Point mutations in a minibinder against a Legionella transcription activator

The target is a Legionella protein annotated as "transcription activator, effector binding", and the sequence used here may be a single domain of it.

Target sequence: MTFKEPKLTTLDSFLISGLSVRTKNSEEFNQNTAKLPKLWEEFSLVANRLTHFTKNSEIFGVYTDYESDATDYYKVTVGMSTEKSVPEFSTVKIHPGNYLVFSGKGVMPKTVIETWLRIWTYFESCTEYKRNYISDFEHYRGDEVNIYIGASYNPLN

The site is formed mostly by helices, with help from strands and loops, and mixes aromatic and aliphatic side chains with several charged ones. The binder has 67 residues and meets it with two helices.

Starting binder sequence: MTKRERIRALEYMAMALLRSFEGQAKFRRAQALAAGRMSLVLTDEEMERAYEEFEEVMMDFVRERMQ

Modelled complex:
């Protein structure tokens, strides 16, 4: 069993352009209110146009604009990295700061799901860091996913 | 948060991931078809097996926390 510690990194801000929805996990539970499947399906229709504005076509899943934490409303953006806003697309900013990076490699989407389960497990017992709920993102490249969780050092350590 | 509330939050989180999985699979299939790379497209059977594997992982995750 690999209890691989996440890697701490510091990022400058950058932009992701794509399509966005506002949702929460309990709404995704109900098929009639779920928005995430349609978000990805709609992105497939426009992804080719977006590639004209990016250096590479690597896909990001971005979580921003949290109302509080992961149990309440948040914004999800599926998109690609761009140097500036792109007309006709939503653009969100990755917050500059510290991130804990959790990596997975393998068959998708099993790998990204398992990586998220490792993240939840890590933060259940972590005393060194706490999630800041400003921006989090999944970065997909080939069979790899790197999930960046915005985190603050716990001042009581 | 109570143990029951934590388990329910995990169940909601798992379903949100499954919704994202459903969408991502359709996205990847559409992209492969548009590029003419049919050998990279998962069959319906392969998609169902992936879903079953996720459910097993999720059941194990929840089972571990029911103790």
């Amino acid at each position: 069993m690999t209890f691989k510690e996440p890697k701490l990194t510091t990022l400058d801000s950058f932009l992701i352009s794509g399509l966005s929805v506002r949702t929460k996990n309990s709404e995704e539970f109900n098929q009639n209110t779920a928005k995430l499947p349609k978000l990805w399906e709609e992105f497939s229709l426009v992804a080719n146009r977006l590639t004209h504005f990016t250096k590479n076509s690597e896909i990001f899943g971005v979580y921003t604009d949290y109302e509080s934490d992961a149990t309440d409303y948040y914004k999800v953006t599926v998109g690609m990295s761009t140097e500036k806003s792109v007309p006709e697309f939503s653009t969100v900013k990755i917050h500059p700061g510290n991130y804990l990076v959790f990596s997975g490699k393998g068959v998708m989407p099993k790998t990204v799901i398992e990586t998220w389960l490792r993240i939840w497990t890590y933060f259940e017992s972590c005393t060194e860091y706490k999630r800041n709920y400003i921006s989090d993102f999944e970065h997909y490249r080939g069979d790899e996913v790197n999930i960046y969780i915005g985190a603050s050092y716990n001042p009581l350590n | 948060m109570t143990k029951r509330e934590r388990i329910r939050a995990l169940e909601y989180m798992a379903m949100a991931l499954l919704r994202s999985f459903e969408g991502q699979a359709k996205f990847r299939r559409a992209q492969a078809l548009a590029a003419g790379r049919m050998s990279l497209v998962l069959t319906d059977e392969e998609m169902e097996r992936a879903y079953e594997e996720f459910e097993e992982v999720m059941m194990d995750f929840v089972r571990e926390r029911m103790q």

Binder helix 1 supplies most of the starting interface, touching target residues that include Phe29, Pro37, Trp40, Trp116, Trp120 and Tyr140. Helix 2 lies along the target's Lys110, Ile113, Leu117 and Glu124.

All structures and effects here come from a computer's prediction and assessment of the interface, and none is measured. Each mutant is compared with the parent sequence, meaning the best design up to that point.

1. Gln24Leu. In helix 1, binder Gln24 rests against target Trp40 and Tyr140 and forms a hydrogen bond with the tyrosine. The mutant ranks about level with the parent sequence and is not kept. Leucine loses the hydrogen bond, retains both aromatic neighbours and adds target Pro109, while binder Ser20, Phe21 and Arg28 pick up contacts elsewhere. These additions may offset the lost bond.

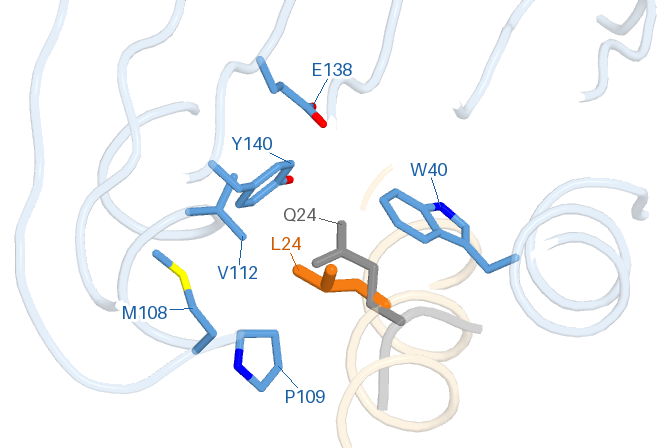
Gln24Leu, with the old side chain in gray, the new one in orange, and target residues including Trp40, Pro109 and Tyr140 in blue. Throughout, dashed lines are the polar contacts of just the one model drawn; only those that persist from model to model count as bonds in the text.

2. Ala16Asn + Phe61Met. Binder Ala16, in helix 1, sits against target Asn25 and Glu28, and Phe61, in helix 2, leans on target Leu117. The predicted effect is strongly negative, and the pair is dropped. The binder can no longer be placed on the target with confidence, so there are no new contacts to interpret. Either mutation, or both, could be responsible.

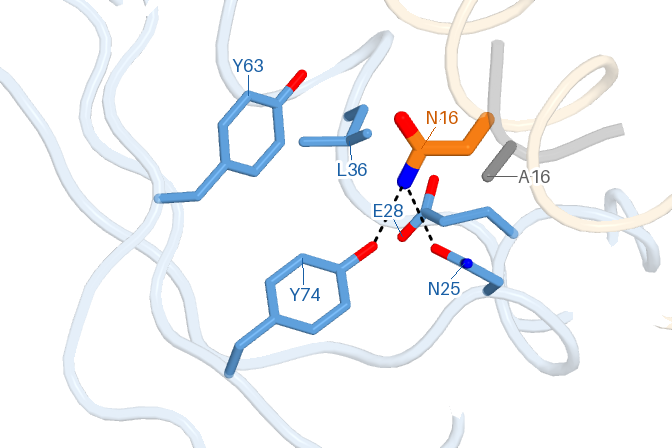
Ala16Asn among target Asn25, Glu28, Leu36, Tyr63 and Tyr74.

3. Phe54Gln. The phenylalanine projects from binder helix 2 onto target Ile113. This mutant ranks far higher and becomes the parent sequence. Gln54 lies against target Lys110 instead, and binder Phe21 now reaches that lysine too. A flexible polar side chain plausibly suits the neighbourhood of a charged lysine better than a bulky ring does, and removing the ring may let helix 1 settle closer.

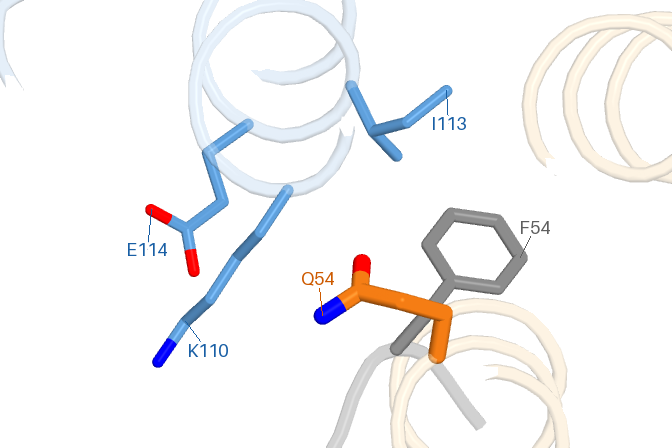
Phe54Gln beside target Lys110, Ile113 and Glu114.

4. Met13Gln + Met58Leu. Binder Met13, in helix 1, touches target Trp120, while Met58, in helix 2, touches target Leu117. Predicted binding is improved, and both mutations enter the parent sequence. Gln13 stays on the tryptophan, Leu58 spans target Ile113 and Leu117, and binder Gln54 gains contact with Ile113. A branched hydrophobic side chain seems a good match for this aliphatic patch, although the paired change leaves the credit unassigned.

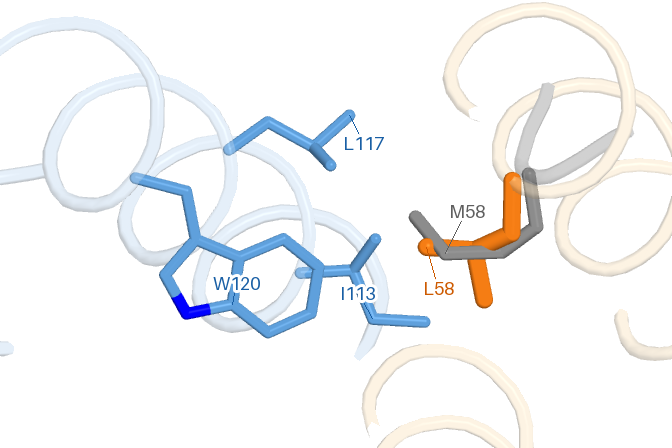
Met58Leu with target Ile113, Leu117 and Trp120.

5. Leu10Glu. In the current parent sequence, Leu10 of helix 1 lies against target Trp120. The mutant ranks much lower and is discarded. Glu10 finds no lasting partner on the target, and binder Gln24 loses its packing against target Tyr140. The likely cost is the exchange of a nonpolar cover for the indole ring for a carboxylate that prefers water. The distant loss suggests that the helix also shifts.

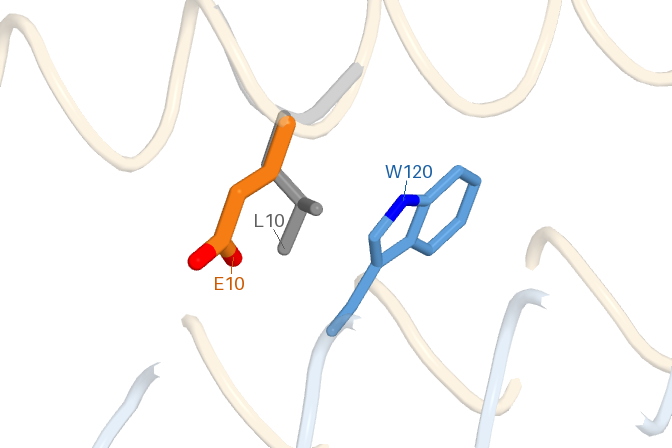
Leu10Glu and target Trp120.

6. Ala16Gly + Val57Leu. Binder Ala16 contacts target Asn25 and Glu28, and Val57, in helix 2, only grazes target Leu117. Predicted binding is reduced, so the parent sequence stands. Gly16 keeps just a faint touch on the target, whereas Leu57 engages target Ile113 and Leu117. Other contacts rearrange: binder Gln13, Phe21 and Gln54 gain neighbours, but Leu17 loses target Ile113 and Gln24 loses its packing with target Pro109 and Tyr140. Glycine may loosen helix 1, or the larger leucine may displace it.

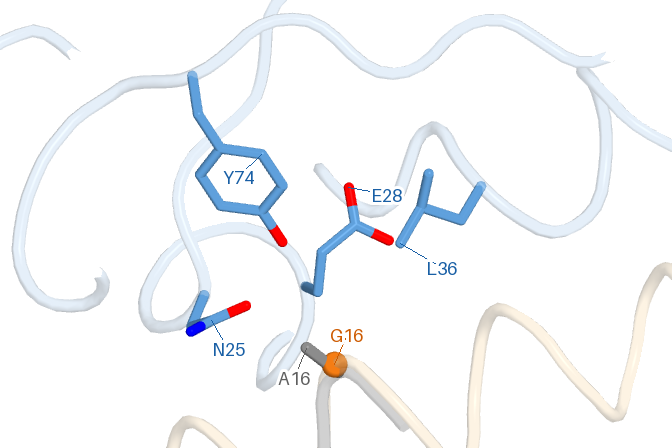
Ala16Gly near target Asn25, Glu28, Leu36 and Tyr74.

7. Tyr12Gln + Ala16Lys. Binder Tyr12 covers target Asn25, Ser26 and Phe29, and Ala16, one turn along helix 1, meets target Asn25 and Glu28. Together the mutations have a negative predicted effect and are left behind. Gln12 keeps the tyrosine's neighbours, Lys16 extends to target Leu36 and Tyr63, and the hydrogen bond from binder Ser20 to target Trp40 disappears. Losing an aromatic ring beside Phe29 is one plausible cause, but its effect cannot be separated from that of the lysine.

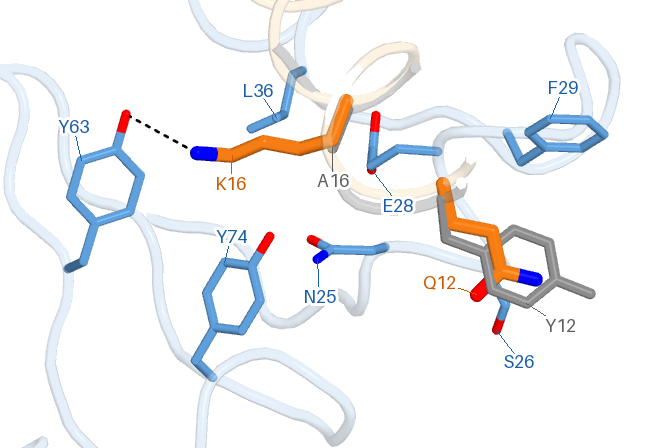
Tyr12Gln + Ala16Lys with target residues including Asn25, Phe29, Leu36 and Tyr63.

8. Gly23Ala. This helix 1 glycine makes only glancing contact with target Pro37, Trp40 and Glu41. Predicted binding is sharply reduced, and glycine stays. The new methyl group presses on Pro37 and Trp40. Binder Ser20, Phe21 and Phe27 gain contacts, but Arg19 loses its packing with target Glu28 and Ala34, and binder Glu22 comes off Pro37. The helix probably passes so close to the target here that even a methyl group acts as a wedge.

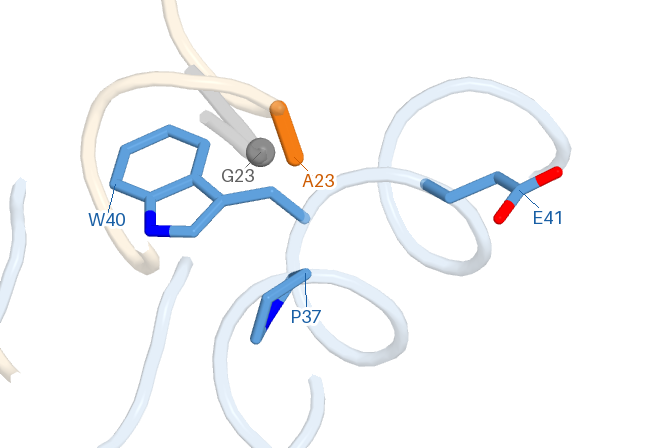
Gly23Ala facing target Pro37, Trp40 and Glu41.

9. Leu58Arg. Binder Leu58 bridges target Ile113 and Leu117 from helix 2. The mutant ranks far below the parent sequence and is rejected. Arg58 holds no stable contact with the target. Its charged guanidinium group is presumably a poor partner for two aliphatic side chains, and the cover that leucine gives them is lost without replacement.

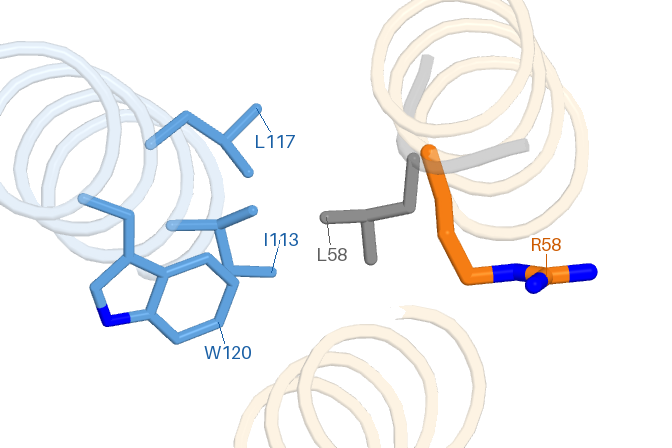
Leu58Arg alongside target Ile113, Leu117 and Trp120.

10. Ala14Gly + Lys26Arg. Both positions are in binder helix 1, where Ala14 brushes target Trp120 and Lys26 forms a salt bridge with target Glu41. The predicted effect is negative, and neither mutation is kept. Arg26 preserves the salt bridge and Gly14 still brushes the tryptophan, so the contacts do not explain the result. Glycine's low helix propensity is one possible factor.

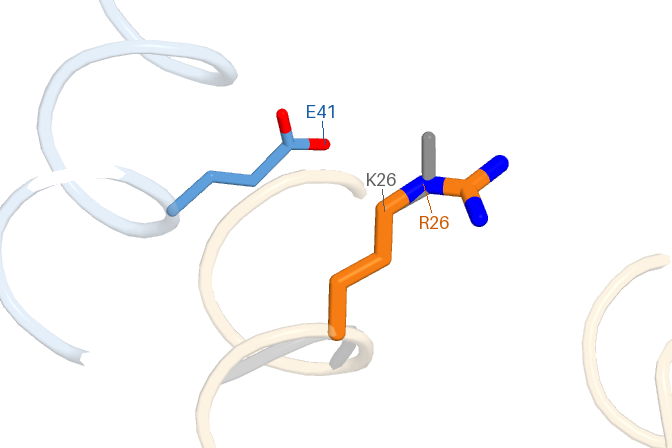
Lys26Arg and target Glu41.

11. Ala25Leu. Binder Ala25, in helix 1, touches Pro109 in a target loop. The mutant ranks higher and takes over as the parent sequence. Leu25 remains on the proline, and binder Arg28 now joins it there. The larger nonpolar side chain probably covers the proline ring more fully and may help seat this part of the helix against the loop.

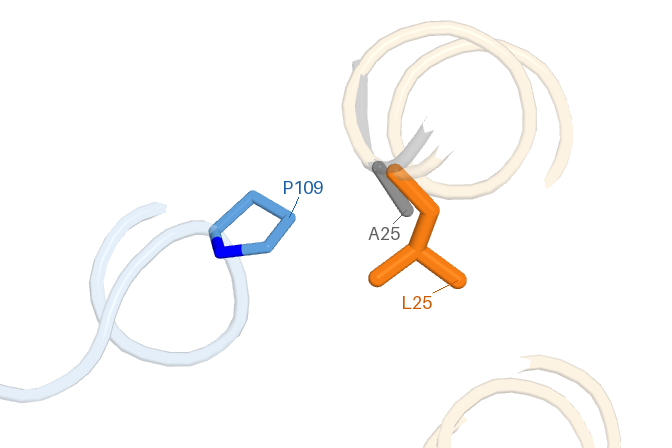
Ala25Leu next to target Pro109.

12. Ala16Arg. The binder's alanine again starts out against target Asn25 and Glu28. Predicted binding is essentially unchanged, and the parent sequence is retained. Arg16 keeps those neighbours, reaches target Leu36 and forms a hydrogen bond with target Tyr63, while binder Ser20 loses its bond to target Trp40. Gain and loss may cancel. Since a long cationic side chain can fit here, size or charge at position 16 is unlikely to be the whole explanation for mutant 7.

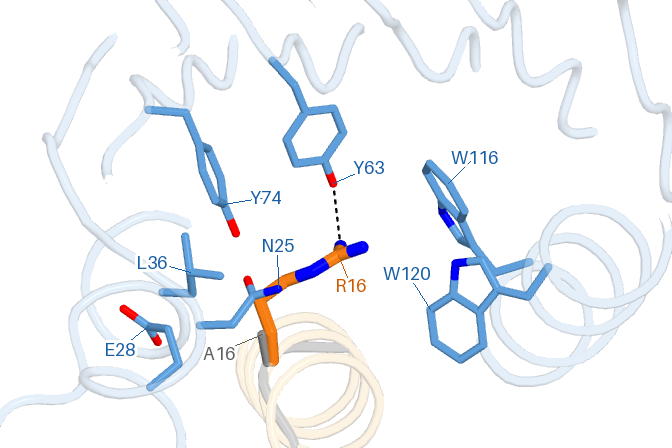
Ala16Arg with target residues including Asn25, Glu28, Leu36 and Tyr63.

13. Met15Arg. Met15, in binder helix 1, leans on target Phe29. The predicted effect is neutral, so methionine remains. Arg15 lies on the same ring, and binder Glu11 also comes into contact with it. Arginine's long carbon chain can apparently stand in for methionine, perhaps because its charged end can stay in water.

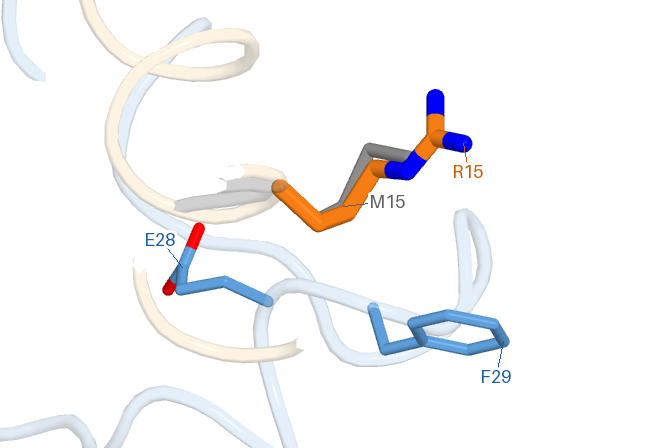
Met15Arg beside target Glu28 and Phe29.

14. Gln13Met + Leu17Arg. In helix 1, binder Gln13 contacts target Trp120, and Leu17 nestles among target Ile113, Trp116 and Trp120. The pair ranks about the same as the parent sequence and is not adopted. Met13 stays on Trp120. Arg17 gives up Ile113 but keeps both tryptophans, adding a hydrogen bond to target Tyr63 and a salt bridge to target Glu138. The bond between binder Ser20 and target Trp40 is lost. The new polar partners may compensate for placing a charge among aromatic rings, though the restored methionine could also affect the balance.

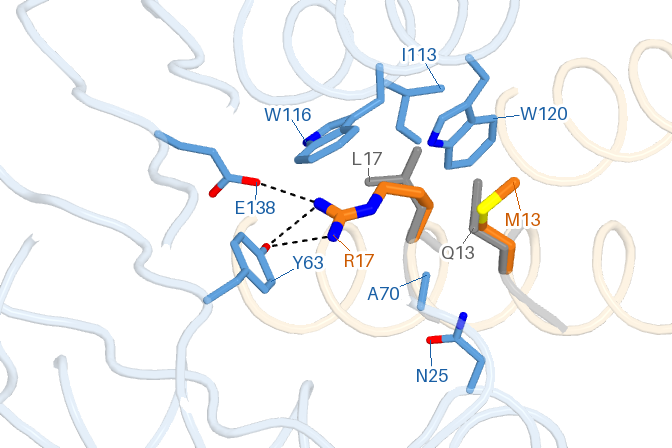
Gln13Met + Leu17Arg with target residues including Tyr63, Trp116, Trp120 and Glu138.

15. Glu22Arg + Leu58Phe. Binder Glu22, in helix 1, rests on target Pro37, and Leu58, in helix 2, now lies against target Ile113 and Trp120. This mutant ranks lower and is set aside. Arg22 has no consistent target contact, while Phe58 touches Ile113, Leu117 and Trp120. Binder Arg65 gains a hydrogen bond to target Thr121, and binder Arg28 leaves target Pro109. The phenyl ring may be too bulky despite its wider contacts, or the charge reversal at position 22 may carry the cost.

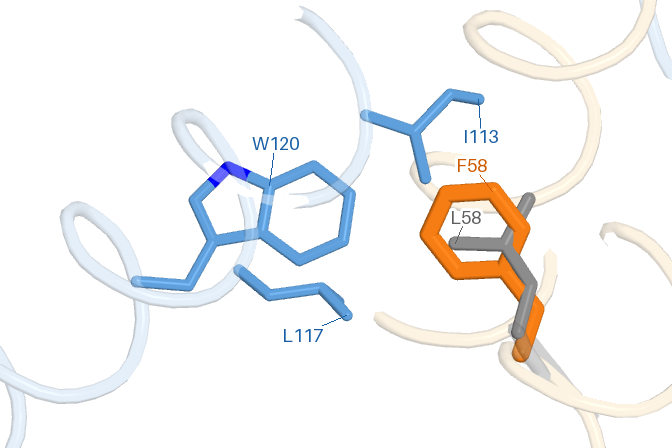
Leu58Phe against target Ile113, Leu117 and Trp120.

16. Ala9Glu + Arg19Glu. In helix 1, binder Ala9 skims target Thr71. Binder Arg19 forms hydrogen bonds with the backbone of target Glu28 and Phe29 and lies along Glu28, Gln31, Ala34 and Pro37. There is no appreciable change in predicted binding, and the parent sequence stays. Glu9 settles against Thr71, Glu19 keeps only its packing with Glu28 and Pro37, and binder Glu22 loses Pro37. Either the arginine's network is worth less than its extent suggests, or Glu9 makes up for it.

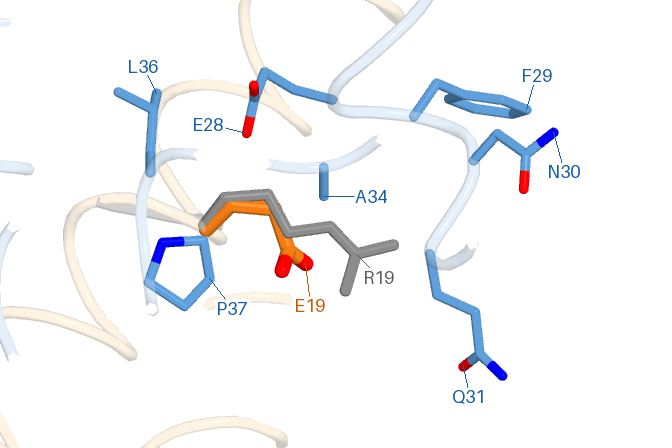
Arg19Glu with target residues including Glu28, Phe29, Gln31, Ala34 and Pro37.

17. Met1Tyr. The binder's first residue sits in a loop, in marginal contact with target Thr71. The mutant ranks alongside the parent sequence and is not carried forward. Tyr1 makes only light contact with target Asp69 and Thr71. This terminus is probably too loosely engaged for an aromatic ring to matter.

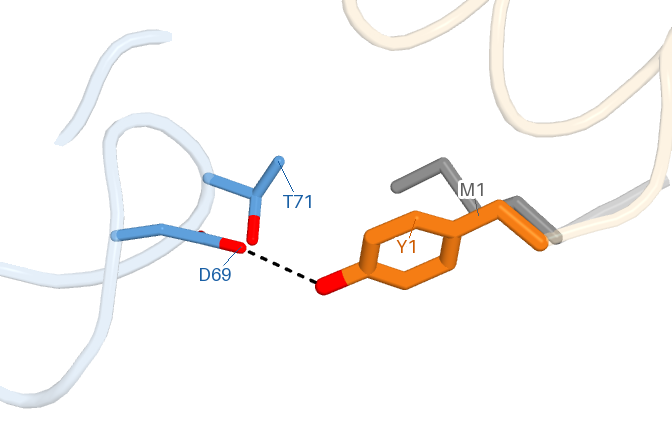
Met1Tyr near target Asp69 and Thr71.

18. Glu22Leu. The glutamate in binder helix 1 lies against target Pro37. The predicted effect is negligible, and glutamate is retained. Leu22 makes the same contact, which suggests that the proline needs only some carbon surface from this position and that the negative charge is dispensable.

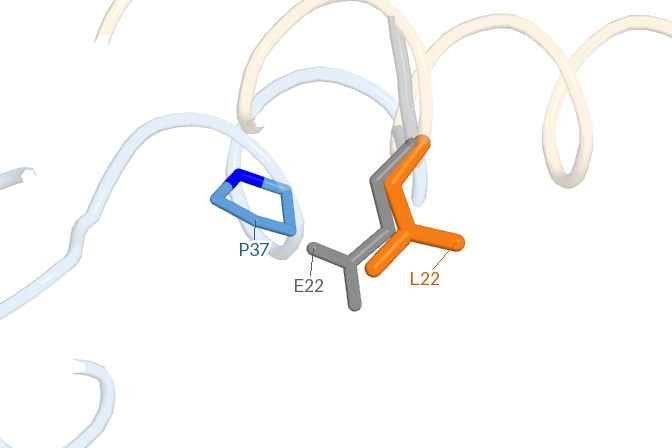
Glu22Leu and target Pro37.

19. Leu17Asp. Binder Leu17 points from helix 1 into the cluster of target Ile113, Trp116 and Trp120. Predicted binding is reduced, and leucine is kept. Asp17 has the same neighbours, but binder Gln54 loses its contact with Ile113. A short carboxylate probably pays a desolvation penalty in these nonpolar surroundings and, unlike the arginine of mutant 14, gains no salt bridge or hydrogen bond to the target in return.

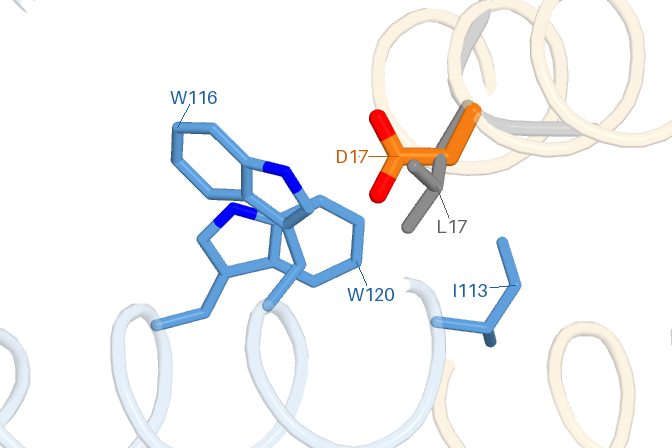
Leu17Asp among target Ile113, Trp116 and Trp120.

The best design of the series is mutant 11, which carries Met13Gln + Ala25Leu + Phe54Gln + Met58Leu. It ranks far higher than the starting sequence, and its interface is predicted with confidence.

Final binder sequence: MTKRERIRALEYQAMALLRSFEGQLKFRRAQALAAGRMSLVLTDEEMERAYEEQEEVLMDFVRERMQ

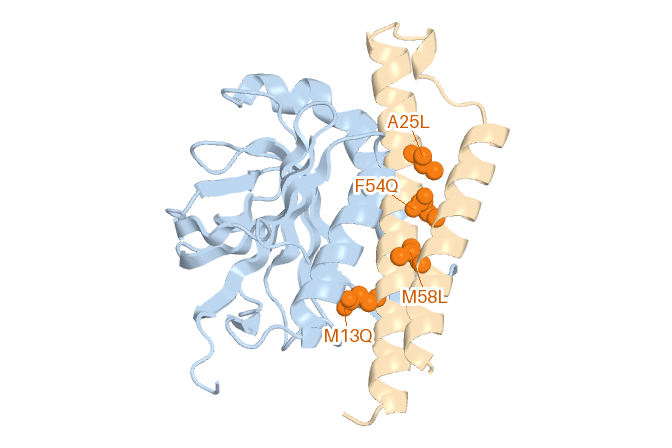
The whole final complex, with the target in pale blue, the binder in pale orange and the side chains that differ from the start as orange spheres.

Against this target, the predictions favor a closely seated helix 1 with nonpolar side chains facing the target's rings. That means leucine at binder position 10 for target Trp120, leucine at 17 for target Ile113, Trp116 and Trp120, and leucine at 25 for target Pro109, with glycine at 23 where the helix passes target Pro37 and Trp40. The binder's aromatic Tyr12, Phe21 and Phe27, together with Phe61 and Arg65 in helix 2, also form part of the modelled interface, although none is tested alone. On helix 2, the predictions strongly favor glutamine over phenylalanine at 54, beside target Lys110, and point to a medium-sized aliphatic residue at 58, by target Ile113 and Leu117.

Binder positions 1, 15, 16, 22 and 24 each accept a quite different side chain with little predicted effect, and added contacts do not by themselves raise a design's rank. The changes the predictions most clearly disfavor are an acidic residue at 10 or 17, arginine at 58, and even a methyl group at 23. New glycines in helix 1 also deserve caution, though they appear only in paired mutations. A charge on the hydrophobic face seems tolerable where it can reach a partner, as arginine at binder position 17 does with target Glu138, and is otherwise best avoided.